The target is the protein annotated as MetA-pathway of phenol degradation, from Bacteroidota.

Target sequence: MNYFNRVLLGTALFMSVLSAKAQETTTPVTKNPPIFMETFAGDRALAYQMIINKKLQSVPKLGFFGVTNIQPEWGEPKMNDYMLQGNITYSIIRGIDLSGGFIWNPIDGIRPSAGVIFSYGNQDLLAVVNPRVDLSKNANFDALALIEYKPKLTGKLNIYTRLQGLYTHNLGYDFHTRSYIMLRAGLTYKDITFGAAANLDWYGPMKTNQNNFGGFVAVNLF

Starting nanobody, numbered sequentially along the chain: QVQLVESGGGLVQAGGSLRLSCAASGFTSNKRIIWWYRQAPGKEREWVAAIFILDGSTWYADSVKGRFTISRDNAKNTVYLQMNSLKPEDTAVYYCNVVNLLPGSSIRDYWGQGTQVTVSA

A model of the two together, with the target as the first chain:
């Protein structure tokens, strides 16, 4: 097992322990996060992301997790970097959800996928680790982790920081496909967040680096 | 829609050369790997050479290193395999394969029909 995989497994184990420890207390009412919409204008690309993560009020163990990603690169004649995913989620215990659904892009069509979401949050912090796999012939394995830290600065103003990482390995071809680190730092005023952004990407078996540096604006709705 | 067409196979004497082409259409991302594979009768399909379209990086199986060269012509959406110093053990059907490395960790691969290479002693 290489060094990067050891770090990912250690992080997943740590987050699992934190999730289990949080569940030794009381069972609080789960509040749905707002719909997250971000635009990131950088030197290489314009990027848009929308995240929906909602639990059903009448059946709180069931939820929906959806992501839209669009990343047109400046000077590229065709929009070729977008995807949509939609997943049903089922809460096993607080902080651990199963997920199943589909991933769509216009080139490859719809592919089924399944995963587990380990999460912990309080008023200032969100931490998520999300291993998943495509349920297809040449399956990818993904390991996603993120930490979002939003301490209050004043009554209506929060500092906003986010660290997000992904490692993807294709199980059929047995090679690294994509890794990234996404960094966000800024301020949240009410439902609007803005600041500086960096995306560091590594593609393919040779881990070819492509970066995107710029600014972002995000809104939280509902 | 994606289409892959191999061409350039044929019969050649040992020590000769051939140039295979893989014409690929319908792809909209430069984040893709193009592989050449080969399959001899009664044997498993094996990879031979690959190129990553994004940066032009190449790699080769040990059995062909120094004899085969993979290259690209992005204007024509075509990848070439220049095969020099051919040996009878290079006799096989040669396939091109394209693997997309799309955002969001999805991979889809595509295969051509293949082109026969026969190397006579």
């Amino acid at each position: 097992m290489n060094y990067f995989n050891r770090v990912l497994l250690g992080t997943a184990l740590f987050m699992s322990v934190l999730s289990a420890k949080a569940q030794e207390t009381t069972t609080p009412v789960t509040k749905n996060p707002p719909i997250f919409m971000e635009t990131f204008a950088g030197d290489r690309a314009l990027a848009y992301q929308m995240i929906i993560n909602k639990k059903l009020q009448s059946v709180p163990k069931l939820g929906f997790f959806g992501v839209t990603n669009i990343q047109p690169e400046w000077g590229e004649p065709k929009m070729n970097d977008y995807m949509l995913q939609g997943n049903i989620t089922y809460s096993i215990i607080r902080g651990i959800d199963l997920s199943g659904g589909f991933i769509w892009n216009p080139i490859d069509g719809i592919r089924p996928s399944a995963g587990v979401i380990f999460s912990y949050g309080n008023q200032d912090l969100l931490a998520v680790v999300n291993p998943r796999v495509d349920l297809s012939k040449n399956a990818n394995f993904d390991a996603l982790a993120l930490i979002e830290y939003k301490p209050k600065l004043t009554g209506k103003l929060n500092i906003y920081t986010r660290l997000q990482g992904l490692y993807t390995h294709n199980l059929g071809y047995d090679f690294h496909t994509r890794s990234y680190i996404m960094l966000r730092a800024g301020l949240t005023y009410k439902d609007i967040t803005f600041g500086a952004a960096a995306n560091l990407d590594w593609y393919g078996p040779m881990k070819t680096n492509q970066n995107n540096f710029g600014g972002f604006v995000a809104v939280n709705l509902f | 829609q994606v289409q892959l067409v191999e061409s350039g196979g044929g019969l050649v004497q040992a020590g000769g050369s051939l140039r295979l082409s893989c014409a690929a259409s319908g792809f909209t991302s430069n984040k893709r790997i193009i592989w050449w594979y080969r399959q001899a009768p009664g044997k498993e399909r094996e990879w031979v050479a690959a190129i990553f379209i994004l940066d032009g990086s190449t790699w080769y199986a040990d059995s062909v290193k120094g004899r085969f060269t993979i290259s690209r012509d992005n204007a024509k959406n075509t990848v070439y395999l220049q095969m020099n110093s051919l040996k009878p053990e290079d006799t096989a059907v040669y396939y091109c394969n394209v693997v997309n490395l799309l955002p969001g960790s999805s991979i889809r691969d595509y295969w051509g029909q293949g082109t026969q290479v026969t190397v006579s002693a």

All structures and outcomes here are computed predictions, and none has been tested by experiment.

## Candidate 1

What happens when the binder's CDR3 takes the mutations N97F and R108H?

Result: Predicted affinity decreases, so the starting sequence remains the working design. Binder N97 hydrogen-bonds to target Y173, whereas phenylalanine cannot make that bond and finds no stable partner. H108 still rests against target D108 but loses the arginine's bond to that residue's backbone. The lost bonds may outweigh any relief from removing a positive charge near target R111.

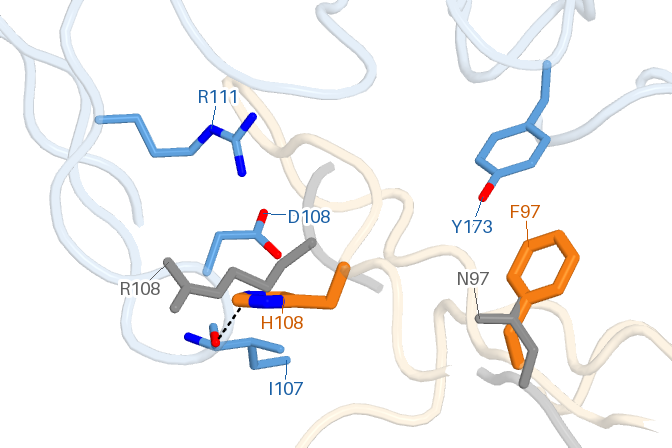
R108H and N97F are shown with target I107, D108, R111 and Y173, with old side chains gray, new ones orange and target residues blue. Only one of the repeated predictions is pictured each time, with dashes for its possible hydrogen bonds; the text goes by what most predictions agree on, which may be fewer bonds.

## Candidate 2

How does the binder respond to two glycines in CDR3, L102G and I107G?

Result: The modelled interface improves greatly, and both mutations are kept. Binder position 102 gives up its packing against target N105. Position 107 trades a backbone bond to target R111 and packing against N140, N170 and T177 for backbone bonds to N138. Elsewhere, binder F27 and N100 now reach target I107, and binder S29 bonds to target D81. A slimmer, more flexible loop may let the binder settle differently, though neither glycine can be credited alone.

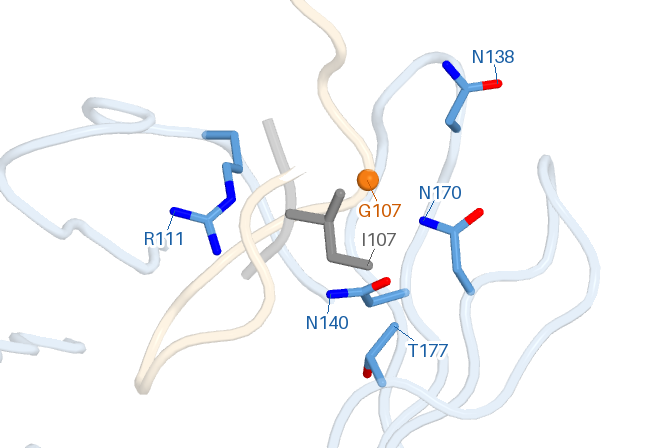
I107G is shown with target R111, N138, N140, N170 and T177.

## Candidate 3

What does D109M do to the binder's CDR3?

Result: It is predicted to stabilize the complex and joins the working design. The aspartate's hydrogen bonds to target N138 and Y173 disappear, but methionine keeps the packing against Y173 and adds F175. A flexible nonpolar side chain probably suits these two aromatic rings better than a charge, which is costly to shield from water.

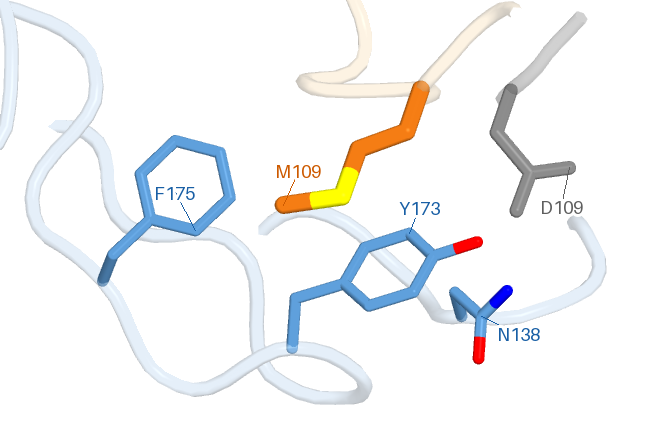
D109M appears beside target N138, Y173 and F175.

## Candidate 4

What follows from pairing L101P with S106N in the same loop?

Result: By the model, this candidate is far less likely to bind, and it is dropped. In the working design, L101 lies against target T177 and Y203, while S106 hydrogen-bonds to target D108 and N170. The variant cannot be placed reliably, so its contacts are unknown. Proline may distort the loop, or asparagine may fit poorly in the serine's space.

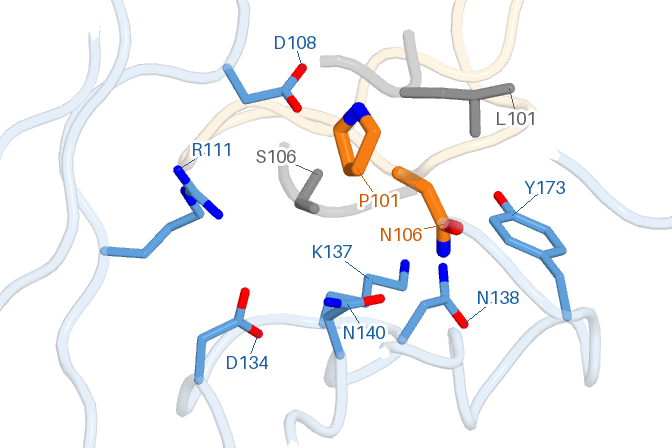
S106N and L101P are laid onto the earlier design's pose, near target D108, R111, N138 and Y173.

## Candidate 5

Does one added methyl group, G104A in CDR3, matter?

Result: The predicted effect is strongly negative, so glycine stays. Alanine retains the backbone bonds to target N105 and R111 and even adds contact with M83, while binder S105 loses its bond to target N105. These contacts hardly explain so large a drop. The loop may need a backbone shape that glycine adopts more easily.

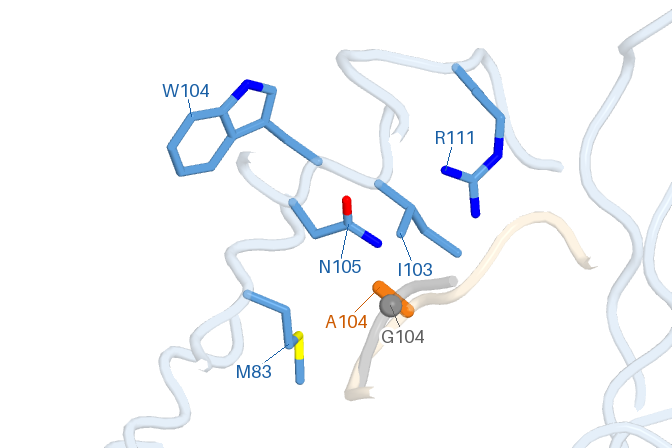
G104A is drawn with target M83, I103, W104, N105 and R111.

## Candidate 6

How do N30S in CDR1 and Y110T in CDR3 fare together?

Result: Predicted affinity increases, and both are carried forward. Binder N30 only grazes target E73 and E76, but serine sits against E76 and bonds to target D81 through both backbone and side chain. Binder T110 has no lasting contact, giving up the tyrosine's bonds to target I107 and D108. The new CDR1 bonds are a plausible source of the gain, but neither mutation is tested alone.

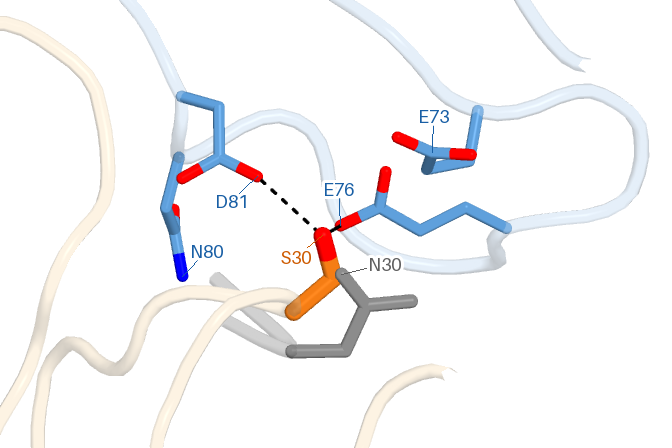
N30S is shown among target E73, E76, N80 and D81.

## Candidate 7

What if D55W in CDR2 is combined with L101P in CDR3?

Result: The modelled interface deteriorates sharply, and neither mutation is kept. The pair removes the aspartate that bonds to target Q210 and the leucine that meets target T177 and Y203, and no dependable pose emerges. L101P is shared with candidate 4, which casts suspicion on proline without clearing the bulky tryptophan.

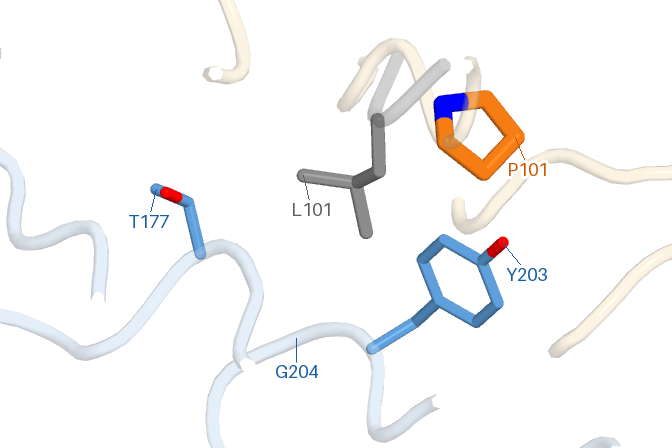
L101P appears with target T177, Y203 and G204.

## Candidate 8

Where do S29D in CDR1 and F52V in CDR2 lead?

Result: Predicted affinity decreases steeply, leaving the working design unchanged. Binder S29 bonds to target D81, and F52 covers target Y203, T208 and Q210. The variant has no trustworthy placement to compare. An aspartate could be repelled by D81, and valine may be too short to replace the ring.

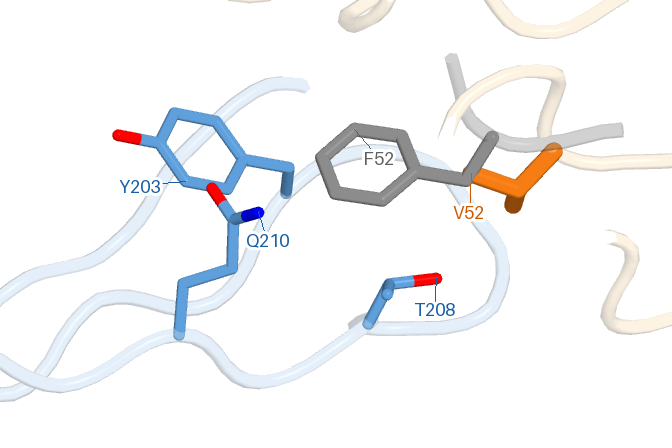
F52V is shown with target Y203, T208 and Q210.

## Candidate 9

What is the effect of giving two CDR3 glycines side chains, with G104N and G107Y?

Result: The pair is predicted to destabilize the complex severely and is set aside. Binder G104 makes backbone bonds to target N105 and R111, while G107 lightly brushes a patch that includes target N170, F175 and T177. The model finds no convincing pose for the variant. Crowding or lost flexibility would fit candidates 2 and 5, where the glycine versions also fare better.

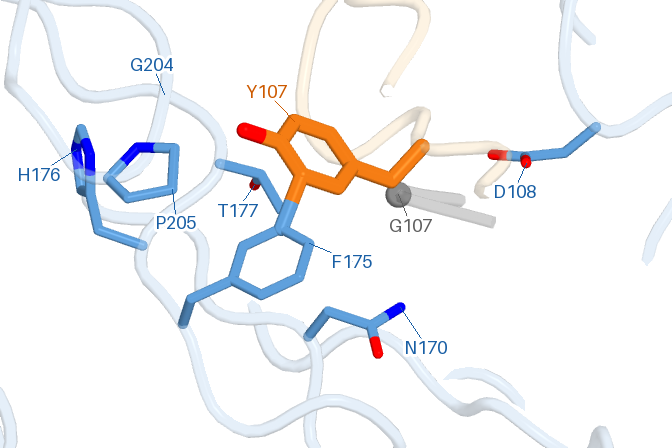
G107Y is drawn near target D108, N170, F175, T177 and P205.

## Candidate 10

How does the binder take I33V in CDR1 with P103R in CDR3?

Result: It becomes much less likely to bind, by the model, and both mutations are discarded. Binder position 33 loses only faint contacts. P103 nestles against target Q71, D81, Y82 and M83. Arginine keeps these partners and adds bonds to target N69 and Q71 and a salt bridge to D81, but it approaches the positive target R178. Meanwhile, binder S29 and S30 lose side-chain bonds to D81. Repulsion and competition for D81 may cost more than the new bonds return.

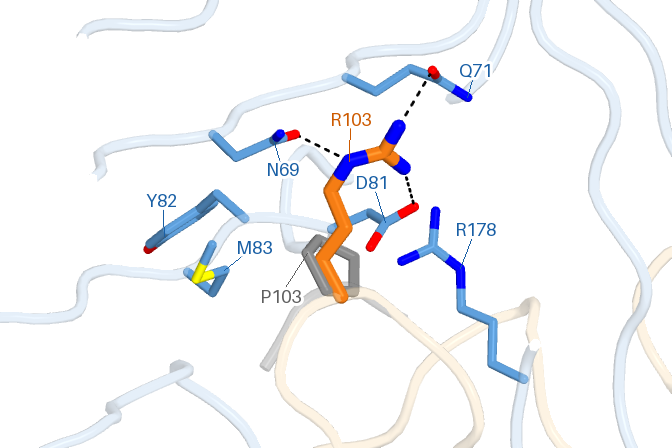
P103R is shown with target N69, Q71, D81, Y82, M83 and R178.

## Candidate 11

And if P103R comes with F52L in CDR2?

Result: The predicted effect is negative, and the working design stands. Leucine holds target T208 but loses the phenylalanine's contacts with Y203 and Q210. Binder R103 again bridges to target D81 near R178, and the same CDR1 bonds vanish. That repetition suggests arginine disturbs CDR1, although its share of either decline is unknown.

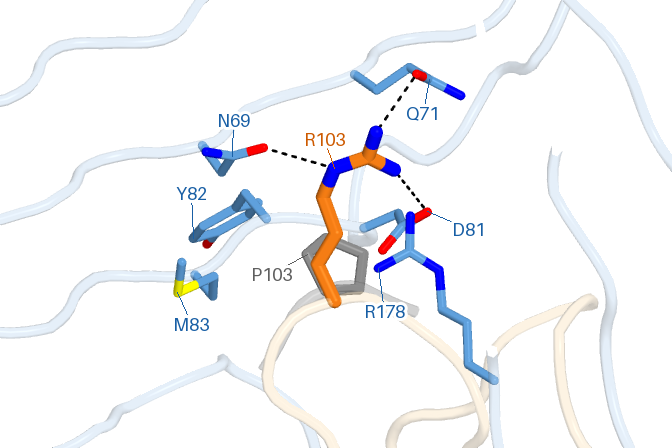
P103R appears among target N69, Q71, D81, Y82, M83 and R178.

## Candidate 12

What comes of the adjacent CDR3 mutations G102L and P103S?

Result: The modelled interface deteriorates greatly, so neither is adopted. Binder L102 meets target D81 and I107, while S103 swaps the proline's broad packing for hydrogen bonds to target D81 and R178. Binder T28, S29 and S30 each lose a contact. New polar bonds seem a poor exchange for the proline ring and an undisturbed CDR1, though the returning leucine may also contribute.

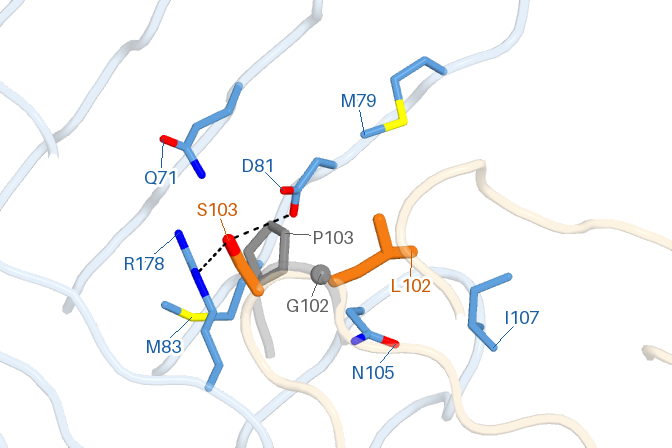
P103S and G102L are drawn with target Q71, D81, M83, I107 and R178.

## Candidate 13

What changes with T28E in CDR1?

Result: Predicted affinity holds about level, and the working design keeps threonine. Either residue bonds to target N80 through its backbone, which probably explains why the side chain matters little.

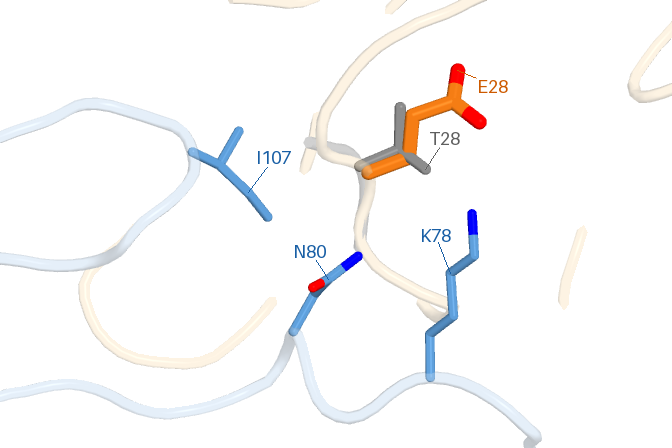
T28E is shown beside target K78, N80 and I107.

## Candidate 14

How do F27Y in CDR1 and S105A in CDR3 compare with the working design?

Result: The predicted effect is roughly neutral, and the pair is not taken up. Tyrosine lies against target P106 and I107 just as phenylalanine does. Binder S105 has only glancing contacts, while A105 makes a backbone bond to target N140. Binder S30 loses its packing against target E76, so small gains and losses may cancel.

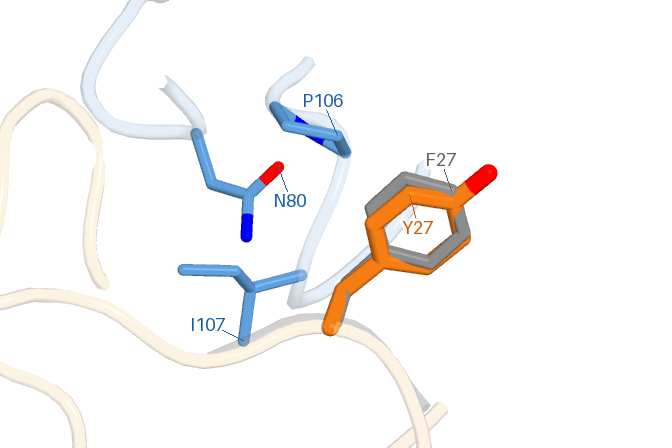
F27Y appears with target N80, P106 and I107.

## The final design

The best design is candidate 6, which carries N30S, L102G, I107G, D109M and Y110T. Its modelled interface is confidently predicted and far better than the starting one.

Final sequence: QVQLVESGGGLVQAGGSLRLSCAASGFTSSKRIIWWYRQAPGKEREWVAAIFILDGSTWYADSVKGRFTISRDNAKNTVYLQMNSLKPEDTAVYYCNVVNLGPGSSGRMTWGQGTQVTVSA

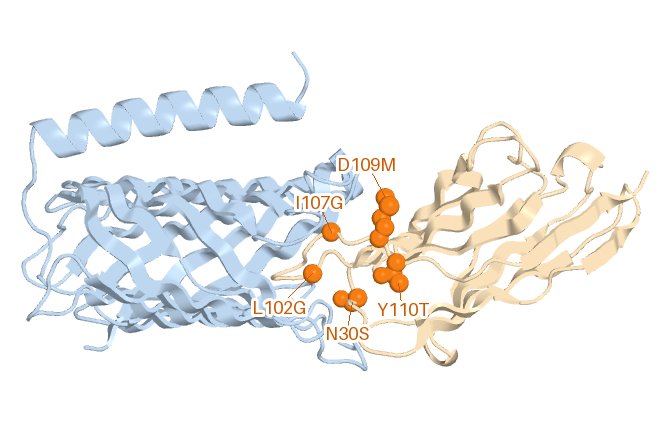
The whole final complex is shown with the target pale blue, the binder pale orange and the side chains that differ from the start as orange spheres.

## What this target wants

In CDR1, the predictions favor small hydrogen-bonding residues, S29 and S30, facing target D81. Beside them, binder K31 forms salt bridges to target E73 and D81, and either phenylalanine or tyrosine at 27 covers target P106 and I107. In CDR2, they favor keeping the aromatic F52 against target Y203, T208 and Q210, while binder W35 and W59 contact target M206.

In CDR3, they favor glycine at 102, 104 and 107, with the most direct evidence at 104. Nonpolar side chains supply much of the packing: L101 against target T177 and Y203, P103 against target Y82 and M83, and M109 against target Y173 and F175. The small, polar binder S106 bonds to target D108.

The predictions argue against bulk at those glycines, a smaller side chain at 52, proline at 101, an acid at 29, and arginine or serine at 103, though most of these warnings come from paired mutations. They also suggest caution with new contacts to target D81 that come at the expense of CDR1's bonds.